# Interface substitutions in a nanobody against a helix-turn-helix regulator

The target was a bacterial helix-turn-helix transcriptional regulator.

Target sequence: MKPMKHTEIKQQFGAAIRKLRMEQKMTQEELAGRTGLHRTYISEVERGERNVSLENIVKLANALRTHVSSVFLLIEKGE

Starting nanobody, numbered sequentially along the chain rather than by an antibody scheme: QVQLAESGGGLVQAGGSLRLSCAASGRTSNIYIMGWFRQAPGKERDFVAGINVSNGSTYYADSVKGRFTITRDNYKNTLYLQMDSLKPEDTAVYYCKGEVLLPETGGVKDVWGQGTLVTVSS

The two are predicted to dock like this:
Amino acid sequence: MKPMKHTEIKQQFGAAIRKLRMEQKMTQEELAGRTGLHRTYISEVERGERNVSLENIVKLANALRTHVSSVFLLIEKGE
Amino acid sequence: QVQLAESGGGLVQAGGSLRLSCAASGRTSNIYIMGWFRQAPGKERDFVAGINVSNGSTYYADSVKGRFTITRDNYKNTLYLQMDSLKPEDTAVYYCKGEVLLPETGGVKDVWGQGTLVTVSS
């Protein structure tokens, strides 16, 4: 397994969040409500436009009903 | 364990209002999302409204926005659904749901109430 490149992590994280949300048929507005984050912020995270804080990573994982580790496992597997 | 008990269902005329309650008991400290779902005859259980317990953020199904309001009383551990401008299409069994964080094993567990019937007549 290769080390993750820091220059791509925002895009990789955003793609993982989007994939997990869509697998549950959850809208961005619903994820925003479940996390308490703004819908615009959710959209920007999914597009890789935000350097997400540690606390917001946890909020997103909980709202997506998954572990933080599972999100990063998804990133490491290339998706 | 967490236990949920709904109340407040009944028969109401179209255009009327009803307030549902959901009392949470047991080990409620790890509930992070509470919500309402409904199941009409012959249909699957559909999302209605949800609330984040820690910050009070709410979200709604499009079909109920502007008509239904979800609130929570932290002191009573009670979730409410105020239903205004009711339509016959709102007729369903309404279920309270709690999403519980499982810190020892990880993950999230769903807890459901038994349901309360709401009938909206023409």

All structures and binding effects here were computed, and experiments might show something different.

## CDR1 and its partners around target Arg34 and Arg65

The first mutant carried Ile33Trp in CDR1, where the isoleucine lay against target Arg34. It was predicted to be severely damaging. The nanobody could no longer be placed reliably on the target, possibly because the indole ring needed more room than this site offered.

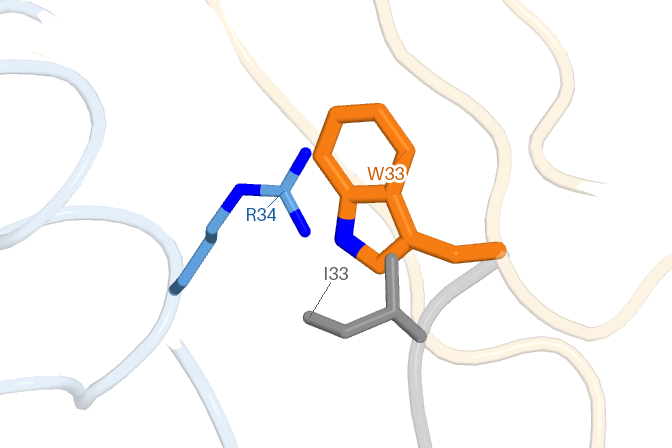
Ile33Trp beside target Arg34, with the old side chain in gray, the new one in orange and the target in blue. In every panel, a dashed line is a polar contact in that particular model; the text counts only contacts that most of the models share.

Tyr32Thr shortened a CDR1 residue that touched target Asn62 and Ala63, while Asp110Glu lengthened a CDR3 residue salt-bridged to target Arg65. Together they gave a large predicted loss. No dependable binding mode emerged, and the effect could not be assigned to either substitution.

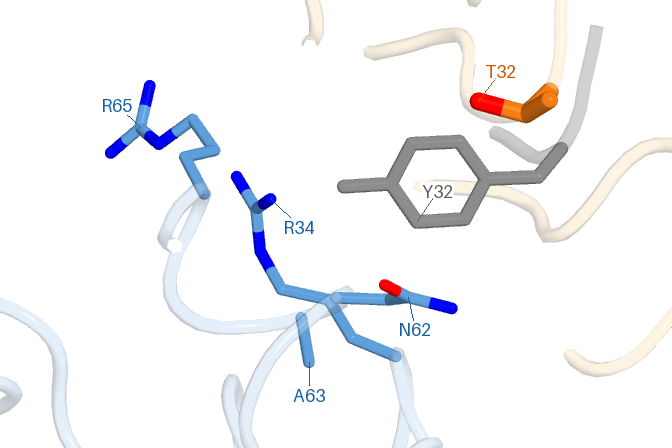
Tyr32Thr with target Arg34, Asn62, Ala63 and Arg65.

Ile33Ser was combined with Asn52Ile in CDR2. Both original residues met target Arg34, Ile33 through packing and Asn52 through a hydrogen bond to its backbone. The pair was predicted to be strongly damaging, and the starting design remained the parent sequence. The modelled complex was uncertain, plausibly because serine offers little packing surface and an isoleucine side chain cannot form hydrogen bonds.

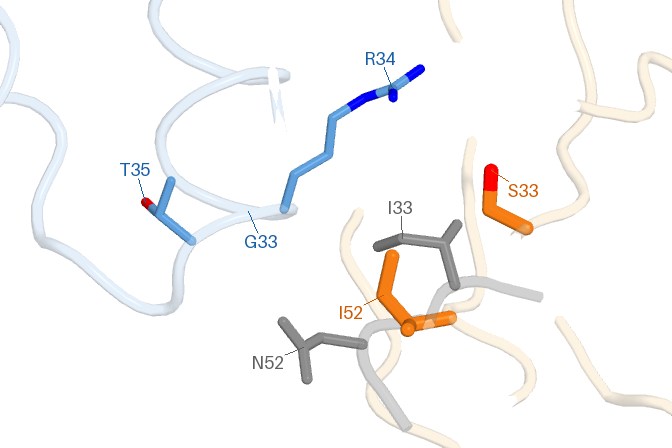
Asn52Ile and Ile33Ser with target Gly33, Arg34 and Thr35.

## Packing around target Arg34 and Asn62

Tyr59Trp enlarged a CDR2 ring that covered target Glu30, Gly33 and Arg34 and hydrogen-bonded to that arginine. It came with Val108Tyr, at a CDR3 position resting on target Arg65. The result was a predicted gain, and both substitutions entered the parent sequence. Trp59 covered the same residues without the hydrogen bond. Tyr108 kept the contact with target Arg65, reached Asn62, and hydrogen-bonded to both Asn62 and the Thr66 backbone, while nanobody Tyr32 lost its contact with Asn62. Broader aromatic coverage probably helped, although the two contributions were not separated.

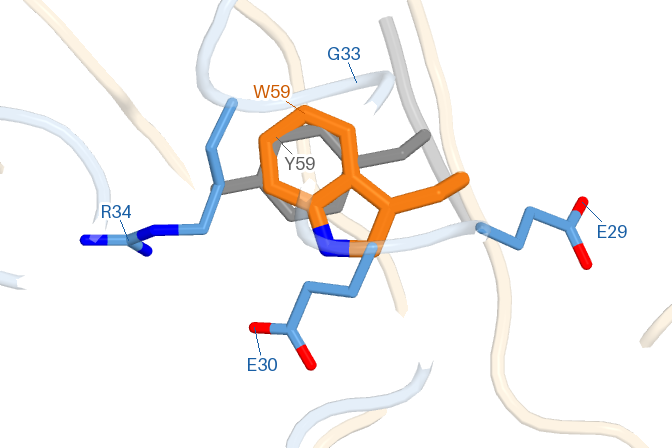
Tyr59Trp with target Glu29, Glu30, Gly33 and Arg34.

Ile33Trp was then tested in the new parent sequence, where Ile33 still touched target Arg34. A large predicted loss followed. With no credible placement for the mutant, the new aromatics did not appear to have made room for tryptophan here.

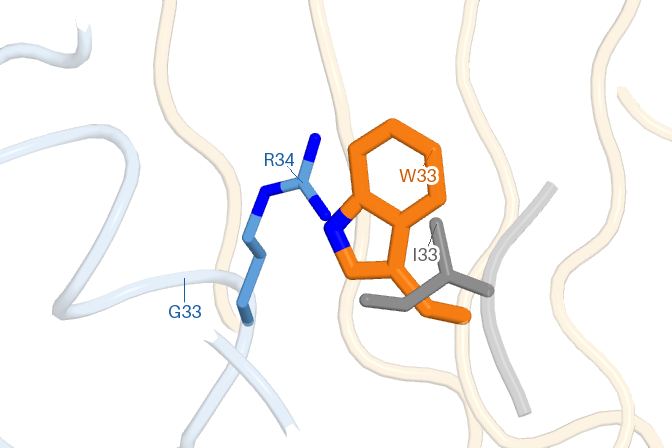
Ile33Trp with target Gly33 and Arg34.

Leu101Asn replaced a CDR3 leucine that only grazed target Asn62. It was predicted to be advantageous and was kept. Asn101 made no consistent target contact, but nanobody Asn52 gained a hydrogen bond to the target Gly33 backbone and Trp59 extended to target Glu29. Meanwhile, Tyr108 stopped packing against target Asn62, and nanobody Lys97 came near the similarly charged target Arg34. The benefit may have been indirect, through a small shift that seated CDR2 more closely.

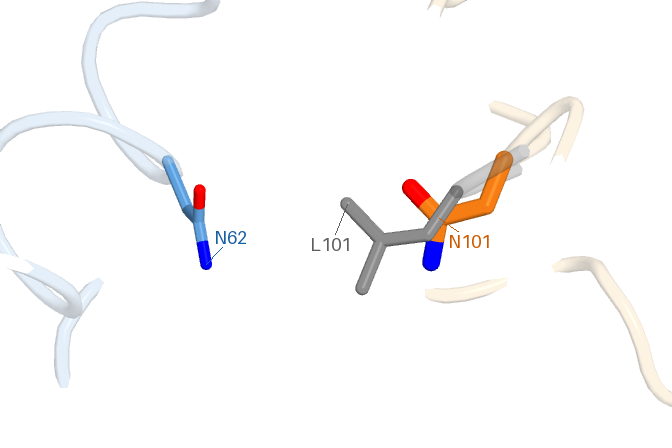
Leu101Asn with target Asn62.

The next mutant joined Ile33Trp, at the contact with target Arg34, to Lys109Glu, which reversed the charge of a CDR3 residue at the fringe of target Arg65. It was predicted to be highly damaging. No clear complex formed in the model, and the earlier results suggested that the tryptophan alone could account for this.

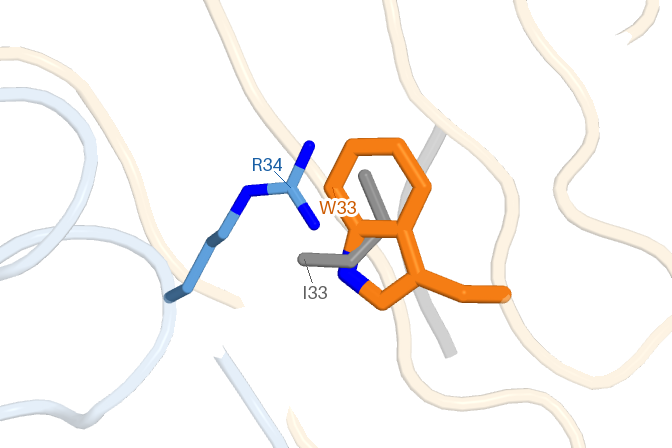
Ile33Trp with target Arg34.

## CDR2 and the target backbone at Gly33 and Arg34

Asn52Trp put a large ring in place of the amide that hydrogen-bonded to the backbone of target Gly33 and Arg34. The predicted loss was large. The nanobody's position became uncertain, probably because tryptophan could not reproduce those close polar contacts in the available space.

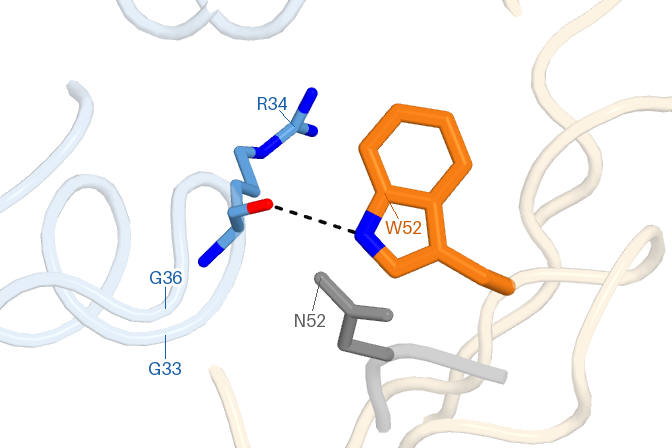
Asn52Trp with target Gly33, Arg34 and Gly36.

Asn52Asp changed the same amide to a carboxylate, while Trp59Tyr restored the smaller ring where tryptophan spanned target Glu29, Glu30, Gly33 and Arg34. This combination was predicted to be severely damaging and yielded no trustworthy arrangement. Tyr59 had supported a defined complex in the starting design, so suspicion fell on aspartate, whose charged side chain cannot donate hydrogen bonds to backbone carbonyls. Its effect was not isolated, however.

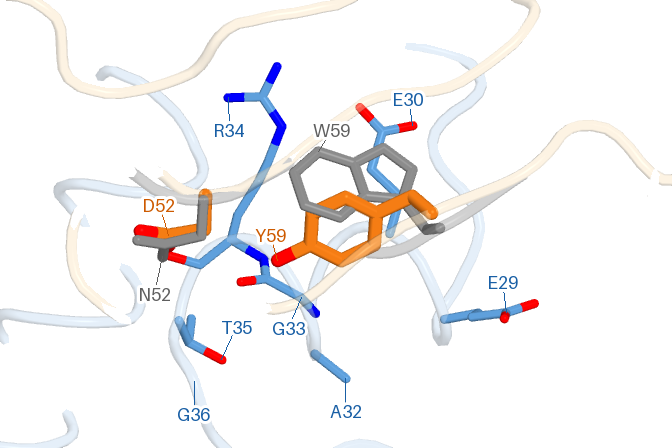
Trp59Tyr and Asn52Asp, overlaid on the parent pose, with target residues including Glu29, Glu30, Gly33 and Arg34.

Ser57Ala removed a hydroxyl from a CDR2 residue lying against target Gly33, and Lys109His replaced the lysine that brushed target Arg65. The mutant gave a predicted gain and became the parent sequence. Ala57 and His109 made essentially the same contacts as their predecessors, so the contacts did not explain the gain. Less positive charge near target Arg65 was one possible contributor.

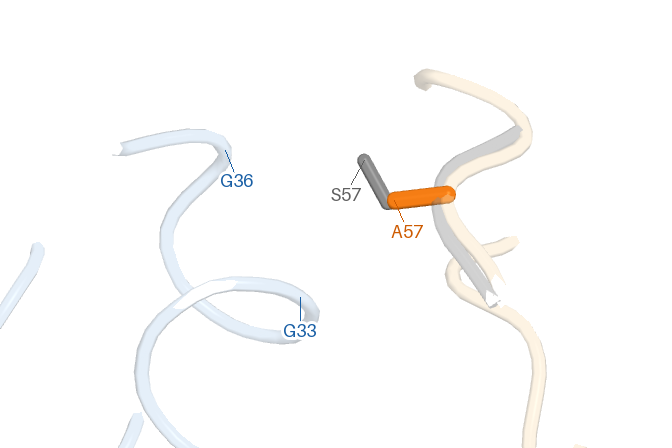
Ser57Ala with target Gly33 and Gly36.

Ile33Val trimmed the side chain touching target Arg34, and Asn52Ala removed the amide bonded to the target backbone at Gly33 and Arg34. The pair was predicted to be damaging, though less so than earlier changes at these positions, and was dropped. Val33 still met the arginine, but Ala52 only skimmed the glycine, and nanobody Lys97 no longer lay near target Arg34. The missing hydrogen bonds seemed the likeliest cost.

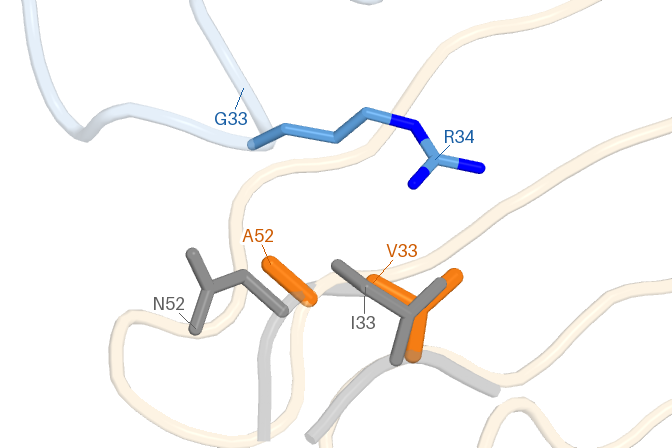
Asn52Ala and Ile33Val with target Gly33 and Arg34.

## CDR2 and the CDR3 contacts with target Arg65

Trp59Arg replaced the ring covering target Glu29, Glu30, Gly33 and Arg34, and Glu99Pro replaced the CDR3 acid that bridged target Arg34 and Arg65. The outcome was a large predicted loss, with no settled binding geometry. Lost aromatic packing, lost salt bridges or a loop distorted by proline could each have contributed.

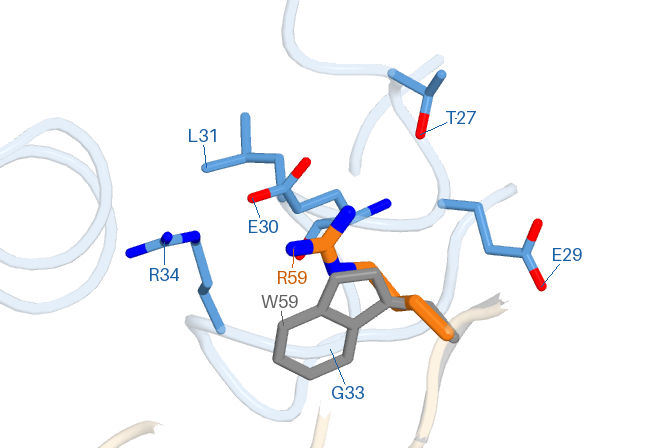
Trp59Arg, overlaid on the parent pose, with target residues including Glu29, Glu30, Gly33 and Arg34.

Asn52Asp was next paired with Tyr108Ser. Asn52 had bonded to the backbone of target Gly33 and Arg34, while Tyr108 had leaned on target Arg65 and hydrogen-bonded to Asn62. The mutant was predicted to be strongly damaging. It could not be positioned with confidence, perhaps because both sides of the interface were weakened at once.

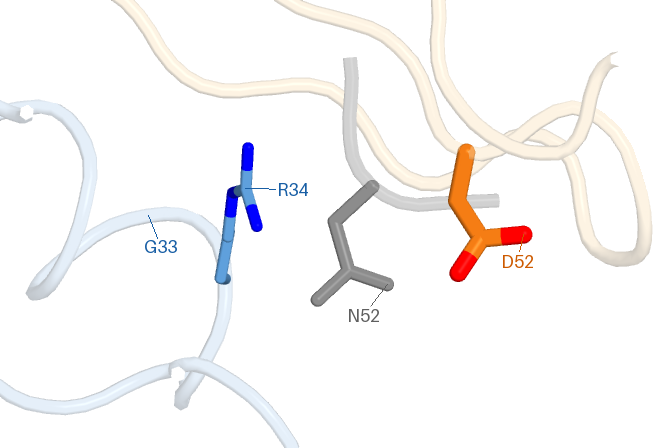
Asn52Asp with target Gly33 and Arg34.

Asp110Glu, this time alone, added a methylene to the acid paired with target Arg65. It was predicted to be advantageous and was carried forward. Glu110 preserved the salt bridge, nanobody Leu102 now touched target Asn62, and nanobody Pro103 met both Asn62 and Arg65. The longer side chain may have let CDR3 settle against the target. This result pointed to Tyr32Thr as the likelier cause of the earlier paired loss, although the parent sequence had since changed.

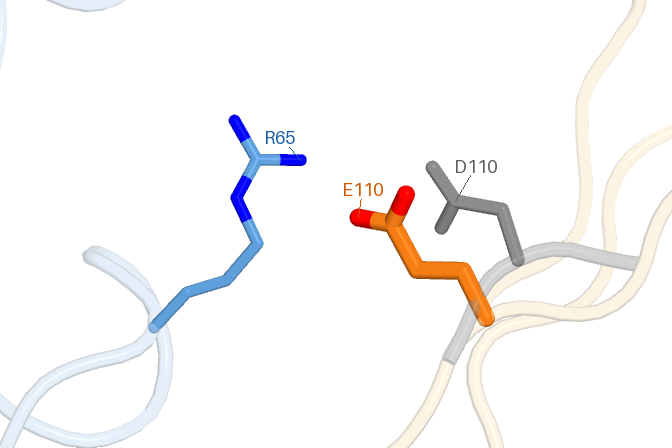
Asp110Glu with target Arg65.

## The surface around target Gly33 and Arg34

Ile33Trp was combined with Ala57Ser, at positions touching target Arg34 and Gly33, respectively. A large predicted loss resulted. As with every earlier Trp33 mutant, no reliable complex was obtained, consistent with crowding beside the arginine.

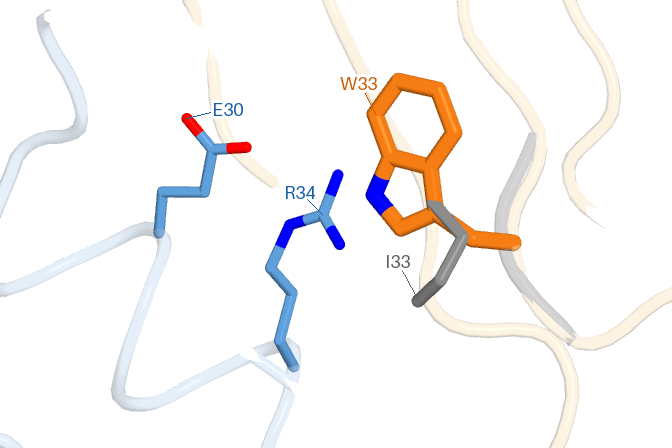
Ile33Trp, overlaid on the parent pose, with target Glu30 and Arg34.

Ala57Ser, at the contact with target Gly33, was also paired with His109Glu, where the histidine had no persistent target contact. This mutant was predicted to be severely damaging. Ser57 still met the glycine and Glu109 remained unengaged, but nanobody Leu102 lost its contact with target Asn62, as did Pro103 with Asn62 and Arg65. An extra acid beside nanobody Glu110 may have rearranged CDR3, though a contribution from the serine could not be excluded.

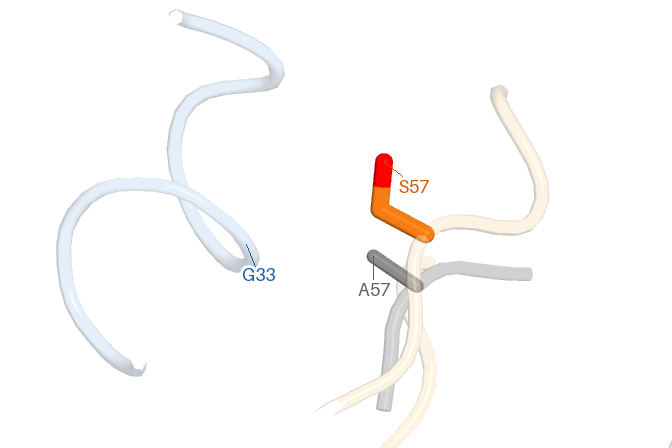
Ala57Ser with target Gly33.

Another mutant combined Ile33Trp, at the contact with target Arg34, with Asn55Val, where the CDR2 asparagine lightly touched target Gly33 and Gly36. It produced a large predicted loss and was discarded. Its binding mode was unresolved, and the likely crowding by tryptophan masked any effect of the valine.

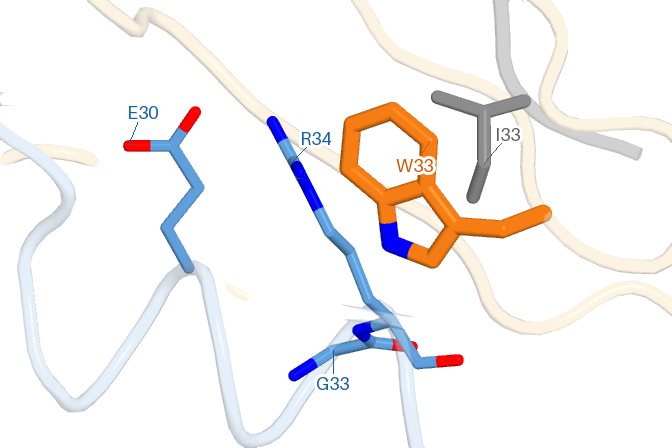
Ile33Trp with target Glu30, Gly33 and Arg34.

## The whole interface

The best design carried Ser57Ala, Tyr59Trp, Leu101Asn, Val108Tyr, Lys109His and Asp110Glu. It represented a large predicted gain over the start, and its interface was modelled with moderate confidence.

Final sequence: QVQLAESGGGLVQAGGSLRLSCAASGRTSNIYIMGWFRQAPGKERDFVAGINVSNGATWYADSVKGRFTITRDNYKNTLYLQMDSLKPEDTAVYYCKGEVNLPETGGYHEVWGQGTLVTVSS

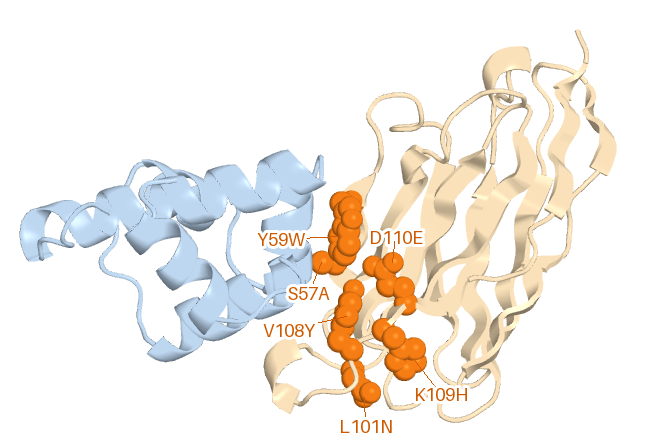
The final complex, with the target in pale blue, the nanobody in pale orange and side chains that differ from the start as orange spheres.

The predictions favored a binder that engaged two patches, centered on target Arg34 and Arg65. At the first, they favored a medium-sized aliphatic residue at nanobody position 33 and an asparagine at 52 to hydrogen-bond to the target backbone. These were accompanied by a small residue at 57 against target Gly33, a broad aromatic at 59 across Glu29, Glu30, Gly33 and Arg34, and a salt bridge from framework Lys65 to target Glu29.

At the second patch, the favored design surrounded target Arg65 with acids at nanobody positions 99 and 110 and with packing from Tyr108 and Pro103. Glu99 also bridged to target Arg34, and glutamate was preferred to aspartate at 110. Nanobody Leu102, Pro103 and Glu104 lay against target Asn62, while position 101 fared better as asparagine than as leucine despite making no lasting contact.

The predictions argued most clearly against tryptophan at 33 or 52, and every mutant that replaced Asn52 fared worse. Evidence from paired substitutions alone also cautioned against shrinking Tyr32, Ile33, Trp59 or Tyr108, placing proline at 99, or adding an acid at 109.